Redesigning a minibinder for N-(5'-phosphoribosyl)anthranilate isomerase

The target is N-(5'-phosphoribosyl)anthranilate isomerase from Sinorhizobium fredii.

Target sequence: MKMDVKICGLKTAEAVEHAVSLGASHTGFIFFPKSPRNIEPDDAGRLAERIRGRAKIVAVTVDADNDDLDEIVSALKPDILQLHGGEDPERVLTVKAIYGLPVMKALSIREASDLDRIDPYLGIVDRFLFDAKPPAGSELPGGNGVSFDWRLLDALDGSVDYMLSGGLNAENIGEALALTGARAVDTSSGVESAPGVKDLKLMDAFFDAVRRAEAVRPRSGSKT

Starting binder: ERREYIKMFLEYLKKEVKDDPESRKEAERLMKKLERMDDDEYELAKEVARLKDRFKRKIRRRRR

Computed backbone of the complex, before any changes:
């Protein structure tokens, strides 16, 4: 089974091309002004055209309204909408119906009870993204560079389709994949030299580590 | 596919609005429109979203 690898928070042609050349299955563009990874819709659209058809193009938003989504979808023409805010199941259904796009719903995890939040979305979202809960006082729902105890995911039904996220980098991805049954991973800050600034060597290292873990997939943490 | 997403949304709403005759009747009308092959799916999705919004406002007012 080949791992899906998403590189999120892309803002430059160099970073986008490099991620795709390394085999990224998904490229993420963030539309959230408070994020250092924020990009203007037209700029993201120009970057997406360089790689269209080579990787899935993901628009990442946080509690965006329909006016915002209209602009983003028109400019970027994404393959997937990633809803990373407090969007409830009715909002997910609305977005899917209006835009005709699959939705990945991000849920913030710190403790086992956070996984109870999955249930209302079952049968509604196309894939979950499990991210670490933000540190106290942070205005950023994701991209804070923190991780959660991946063993918490042992409680998941094997049919739940998810992308593992939250502080993933070349140093910890091997353990994350050893402890989980994840078939898709997401990183943003873990391949950056500074917030919002992708580092090509860190991307190289991340993909190398994913490939090594993929090749030997350890027993511990695997439920599939 | 958008048609399948609209259907999912309507089926969800039918459960939510089942005890409100006005909203239930509109949901059934929209389901019939969905079954037509030549409907404008974008506009139909917006009609379904408006039904949700009207029902939510109706419930909010009753609780106050």
């Amino acid at each position: 089974m080949k791992m899906d690898v998403k590189i999120c928070g892309l803002k430059t042609a160099e970073a986008v091309e490099h991620a795709v050349s390394l085999g990224a299955s998904h490229t993420g563009f963030i539309f959230f002004p408070k994020s250092p990874r924020n990009i203007e819709p037209d700029d993201a659209g120009r970057l997406a055209e360089r790689i269209r058809g080579r990787a899935k193009i993901v628009a990442v938003t946080v509690d965006a309204d329909n006016d915002d989504l209209d602009e983003i979808v028109s400019a970027l023409k994404p393959d997937i909408l990633q809803l990373h805010g407090g969007e409830d199941p009715e909002r997910v259904l609305t977005v899917k119906a209006i835009y005709g796009l699959p939705v990945m719903k991000a849920l913030s995890i710190r403790e086992a009870s956070d996984l109870d939040r999955i249930d209302p979305y079952l049968g509604i979202v196309d894939r979950f993204l499990f991210d670490a809960k933000p540190p106290a006082g942070s205005e950023l729902p994701g991209g804070n560079g923190v991780s959660f105890d991946w063993r918490l995911l042992d409680a998941l039904d094997g049919s739940v389709d998810y992308m593992l996220s939250g502080g993933l980098n070349a140093e910890n991805i091997g353990e994350a994949l050893a402890l989980t049954g994840a078939r898709a991973v997401d990183t943003s800050s873990g391949v950056e030299s500074a917030p919002g600034v992708k580092d090509l060597k860190l991307m190289d290292a991340f993909f190398d580590a994913v490939r090594r873990a993929e090749a030997v997939r350890p027993r511990s943490g695997s439920k599939t | 596919e958008r048609r399948e997403y609209i259907k999912m949304f309507l089926e969800y709403l039918k459960k939510e609005v089942k005890d409100d005759p006005e909203s239930r009747k509109e949901a059934e009308r929209l389901m019939k429109k969905l079954e037509r092959m030549d409907d404008d799916e974008y506009e139909l999705a917006k009609e379904v979203a408006r039904l949700k919004d009207r029902f939510k406002r109706k419930i909010r007012r009753r609780r106050r």

All structures and effects on binding described here come from computer prediction rather than laboratory measurement.

What does Y12K do to the starting design, our first reference, whose Tyr12 hydrogen-bonds to target Glu90 and rests against it and Leu93? The variant ranks far lower, with no reliable placement on the target. Lysine could complement the glutamate's charge, but probably cannot replace a ring that offers both a broad surface and a hydroxyl.

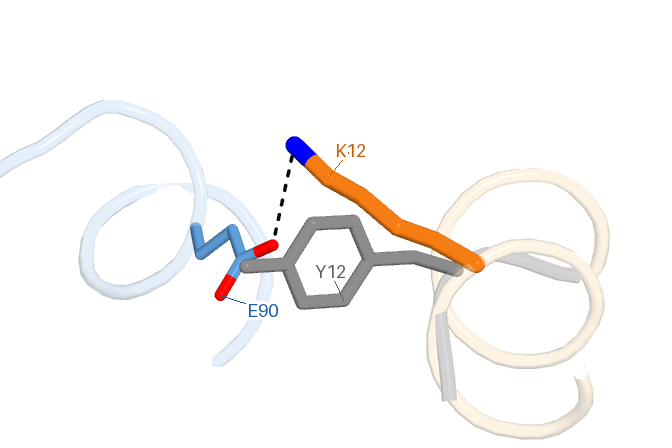
Y12K near target Glu90, with the old binder laid onto the new pose, the old side chain gray, the new one orange and the target blue. In every panel, a dashed line is a polar contact in that particular model; some don't hold up in repeat predictions, and the text doesn't count them.

Does K46R matter, given that binder Lys46, in the third helix, makes no steady target contact? It comes out far behind in the prediction, and the binding position becomes uncertain. The charge is unchanged, and the contacts do not explain the loss.

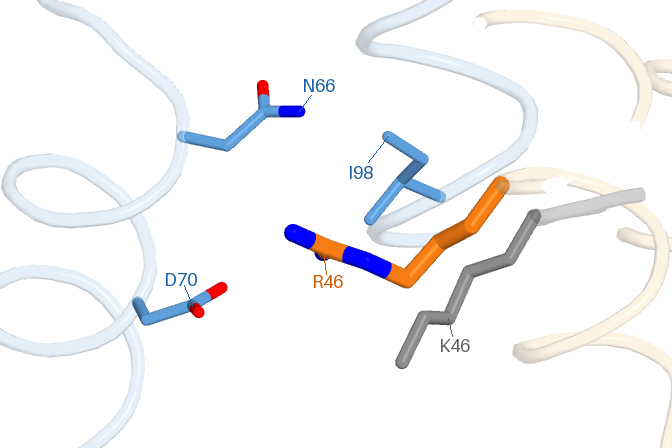
K46R with target Asn66, Asp70 and Ile98.

What about M8Q/Y42R, where binder Met8 touches target Leu93 and binder Tyr42 touches target Ile98? The pair ranks about level, so the reference stays. Gln8 still meets target Leu93 and hydrogen-bonds to the Gly123 backbone, while Arg42 forms a salt bridge with target Asp70 and hydrogen-bonds to the Ile98 backbone. Binder Lys52 loses its hydrogen bond to target Thr94, which may offset these gains.

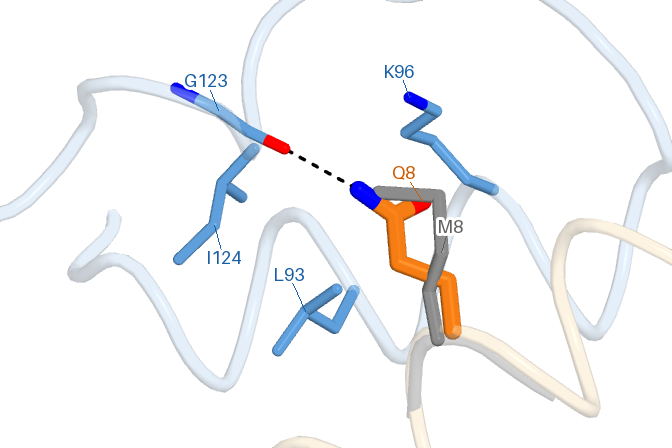
M8Q with target Leu93, Lys96, Gly123 and Ile124.

How does M8I fare, exchanging the methionine on target Leu93 for another hydrophobic residue? The modelled interface deteriorates sharply, leaving no trustworthy arrangement. Being hydrophobic is apparently not enough at this position.

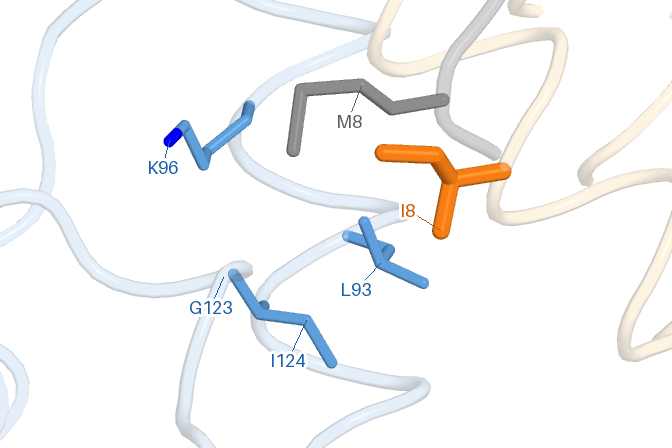
M8I with target Leu93, Lys96, Gly123 and Ile124.

And M8T, which puts a small polar residue in place of that same methionine? It is predicted to strengthen binding and becomes the reference. Thr8 only grazes target Leu93. Threonine branches near the backbone just as isoleucine does, so its smaller size or its hydroxyl probably makes the difference.

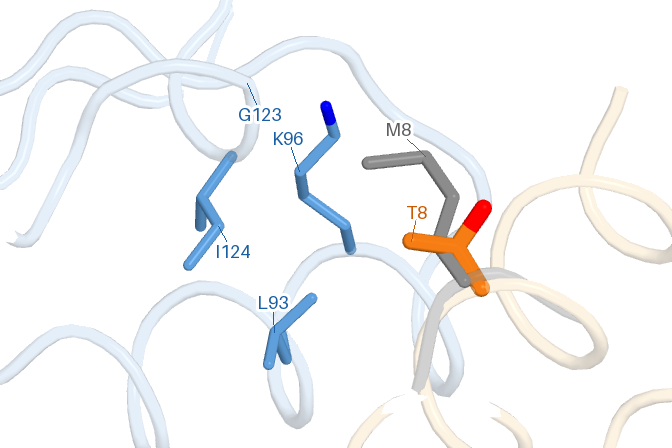
M8T with target Leu93, Lys96, Gly123 and Ile124.

Binder Arg2 hydrogen-bonds to the target's Tyr99 backbone and touches Gly100, while binder Lys52 lies against target Glu90. What follows from R2H/K52L? The design ranks far below the reference and cannot be docked with confidence. This round alone cannot tell which replacement is responsible.

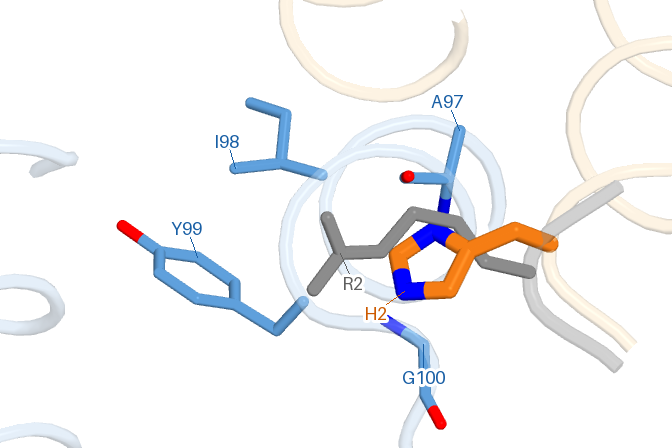
R2H with target Ala97, Ile98, Tyr99 and Gly100.

What if R2Y alone replaces the arginine that reaches target Tyr99 and Gly100? Predicted binding weakens greatly, with no dependable pose. A rigid ring probably cannot reach the target backbone as arginine's long, flexible hydrogen-bond donor does.

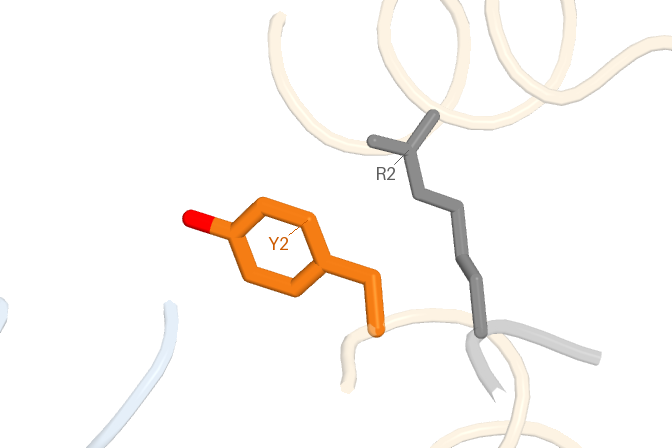
R2Y, with the old binder laid onto the new pose and no target residue close enough to draw.

Binder Ile6 rests on target Ala97, so what does trimming one carbon with I6V do? The variant falls far behind in the prediction, and its placement is unreliable. Alanine protrudes very little, so the binder may need isoleucine's extra reach.

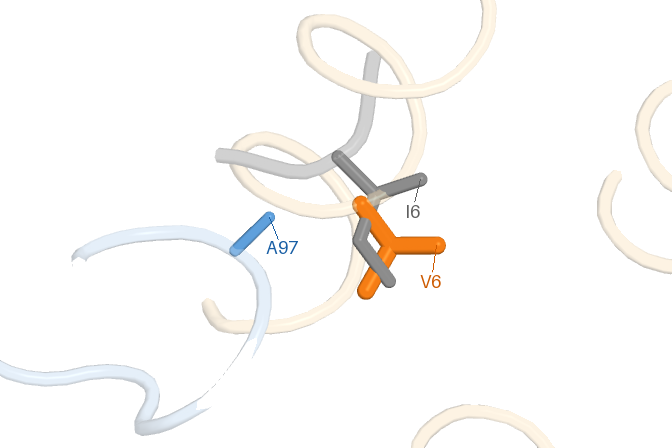
I6V with target Ala97.

How does K52H/K56Y turn out, when binder Lys52 touches target Glu90 and binder Lys56 forms a salt bridge with it? It ranks much lower, without a convincing complex. Removing two positive charges beside the glutamate is a plausible cause, though the replacements are not tested separately.

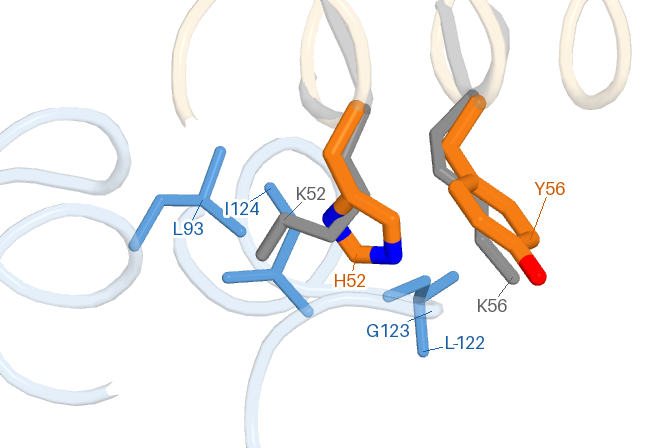
K52H/K56Y with target Leu93, Leu122, Gly123 and Ile124, the old binder laid onto the new pose.

What does F9Y bring to binder Phe9, which sits against target Leu93 and Thr94? The modelled interface deteriorates badly, and no firm pose remains. The added hydroxyl may crowd a snug site or be buried without a partner.

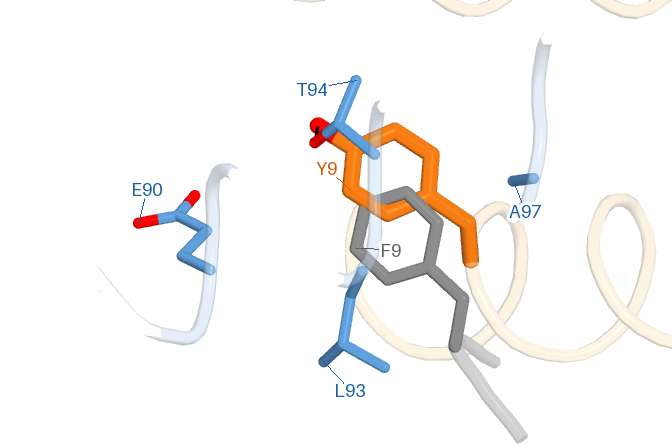
F9Y with target Glu90, Leu93, Thr94 and Ala97.

What happens when I6Y/K52Q enlarges the isoleucine on target Ala97 and neutralizes the lysine on target Glu90? The pair comes out far behind, with no secure predicted placement. Tyrosine may be too bulky there, but the glutamine could also contribute.

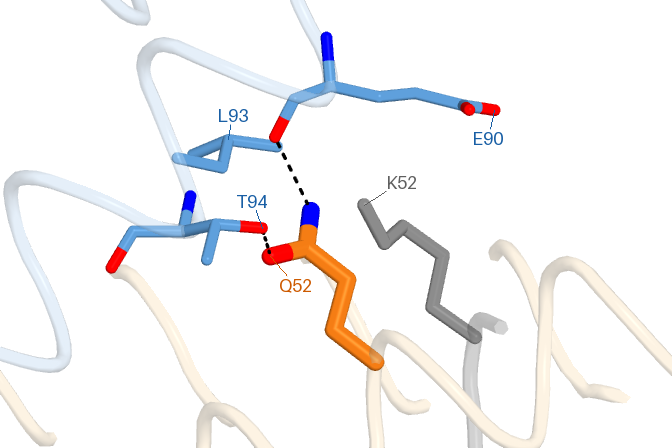
K52Q with target Glu90, Leu93 and Thr94.

Binder Leu30, in the second helix, has no steady target contact, whereas binder Tyr42 covers target Ile98. Where does L30F/Y42R land? It ranks far lower, its docking uncertain. Arg42 was tolerated alongside Gln8, so Phe30 may disturb the binder's own packing, although the differing backgrounds leave this open.

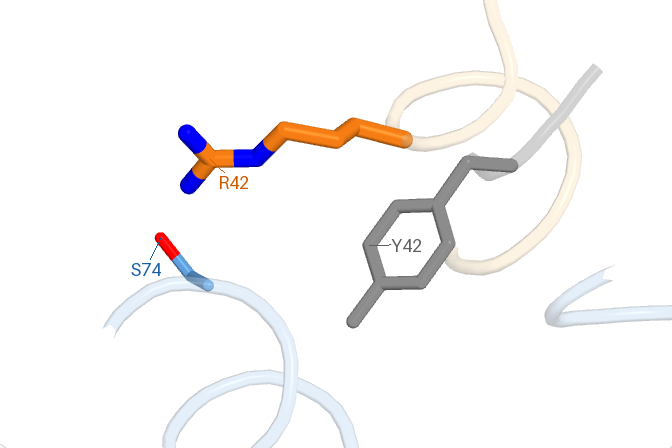
Y42R with target Ser74, the old binder laid onto the new pose.

What of Y5D/K7R, given that binder Tyr5 contacts target Lys96, Gly100 and Leu101, and binder Lys7 has no lasting target partner? Binding is predicted to weaken severely, and no reliable complex emerges. Aspartate is short and charged, probably a poor substitute for a ring spread across this patch.

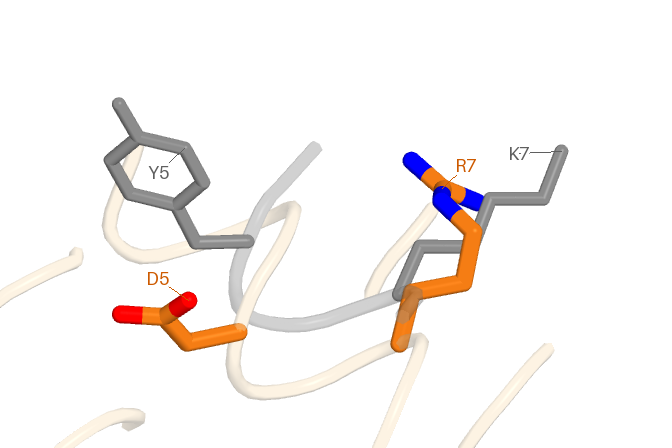
Y5D/K7R, with the old binder laid onto the new pose and no target residue close enough to draw.

Does Y5D/R24K differ, pairing the same tyrosine replacement with one at binder Arg24, which lacks steady target contact? It too ranks far lower, with an unsettled pose. The shared Y5D is the likeliest cause, though it is not tested alone.

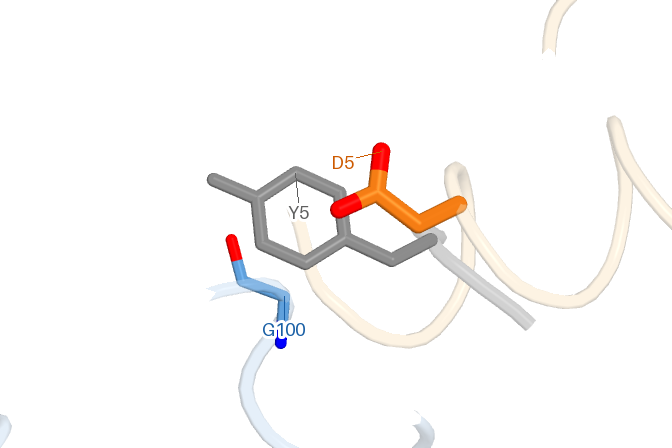
Y5D with target Gly100, the old binder laid onto the new pose.

Binder Glu16 sits near the like charge of target Glu90. What comes of R2H/E16K, which reverses that binder charge and replaces the arginine at target Tyr99 and Gly100? The design ends far behind in the prediction, without a credible pose. Any relief of repulsion may be masked by the loss of Arg2.

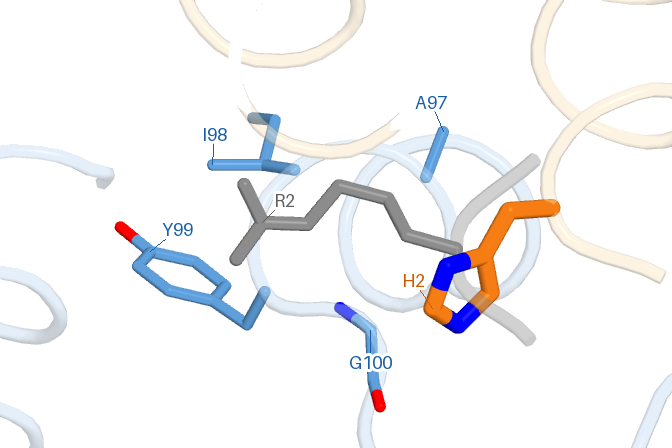
R2H with target Ala97, Ile98, Tyr99 and Gly100.

How does K52L do by itself, replacing the lysine against target Glu90? The modelled interface improves, and this design, which retains Thr8, becomes the reference. Leu52 still touches target Glu90, perhaps fitting its carbon stem while binder Lys56 supplies the countercharge. This also points to R2H as the damaging half of R2H/K52L.

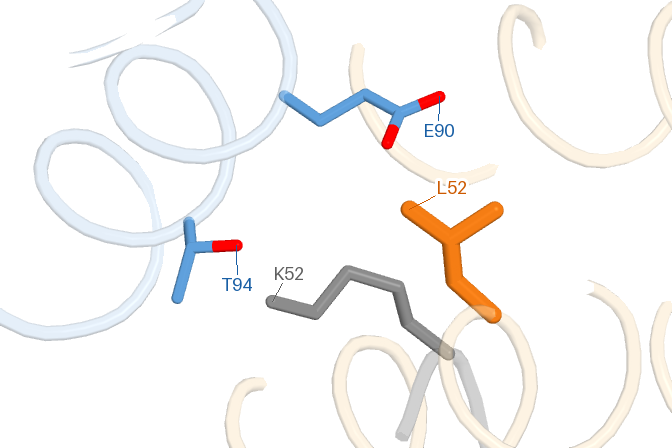
K52L with target Glu90 and Thr94.

With Leu52 in the binder, does F9Y behave differently at the ring on target Leu93 and Thr94? Again it ranks far lower and cannot be placed reliably. The repeat suggests that this site disfavors the hydroxyl in either background.

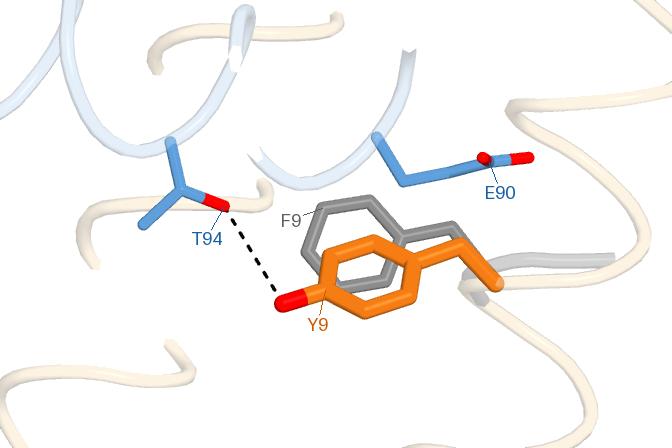
F9Y with target Glu90 and Thr94, the old binder laid onto the new pose.

Binder Lys46 now touches target Ile98, and binder Ala49 just brushes target Thr94. What does K46R/A49E do? It comes out ahead in the prediction and becomes the reference. Arg46 keeps the contact with target Ile98, while Glu49 hydrogen-bonds to target Asn66, forms a salt bridge with Arg91 and lies against Thr94. Binder Tyr5 also gains contact with target Ala97. Glutamate's reach toward polar partners is a likely explanation, but neither replacement is isolated in this background.

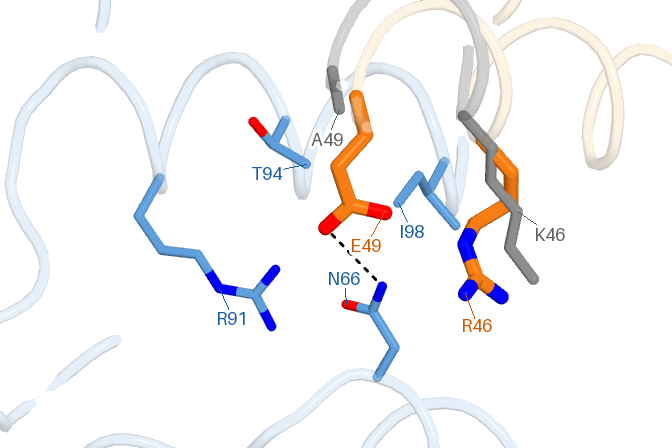
K46R/A49E with target Asn66, Arg91, Thr94 and Ile98.

What does T8Q change, lengthening the threonine that skims target Leu93? Predicted binding is about the same, and the reference keeps Thr8. Gln8 meets target Leu93 more fully and hydrogen-bonds to the Gly123 backbone. That bond may merely repay the cost of ordering a flexible side chain and displacing water.

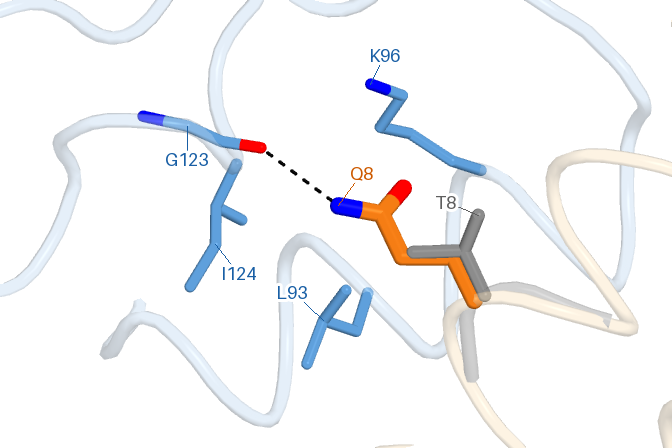
T8Q with target Leu93, Lys96, Gly123 and Ile124.

The best design overall carries M8T/K46R/A49E/K52L. It ranks far above the start, and its interface is predicted with moderate confidence.

Final binder: ERREYIKTFLEYLKKEVKDDPESRKEAERLMKKLERMDDDEYELAREVERLLDRFKRKIRRRRR

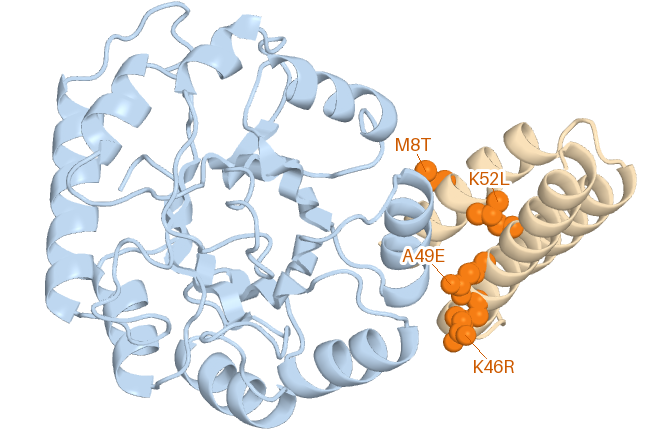
The final complex, with the target pale blue, the binder pale orange and side chains that differ from the start as orange spheres.

The predictions favor a binder whose first and third helices cover the target from Glu90 to Leu101. On the first helix, they favor arginine at position 2 for the target's Tyr99 backbone, tyrosine at 5 across target Lys96, Ala97, Gly100 and Leu101, and isoleucine at 6 on target Ala97. Position 9 suits a plain phenyl ring over target Leu93 and Thr94, and position 12 a tyrosine that both touches and hydrogen-bonds to target Glu90. Position 8 accepts polar threonine or glutamine, but fares poorly with isoleucine.

On the third helix, the favored design surrounds target Ile98 with binder Tyr42, Ala45 and Arg46. Binder Glu49 reaches target Asn66 and Arg91, while binder Leu52 and Lys56 offer target Glu90 a nonpolar neighbor and a positive charge. The predictions argue against rings at binder position 2, shortening Ile6, adding a hydroxyl to Phe9, and trading Tyr12, or probably Tyr5, for a charged residue. Even conservative replacements can be costly here, and extra hydrogen bonds do not always strengthen predicted binding.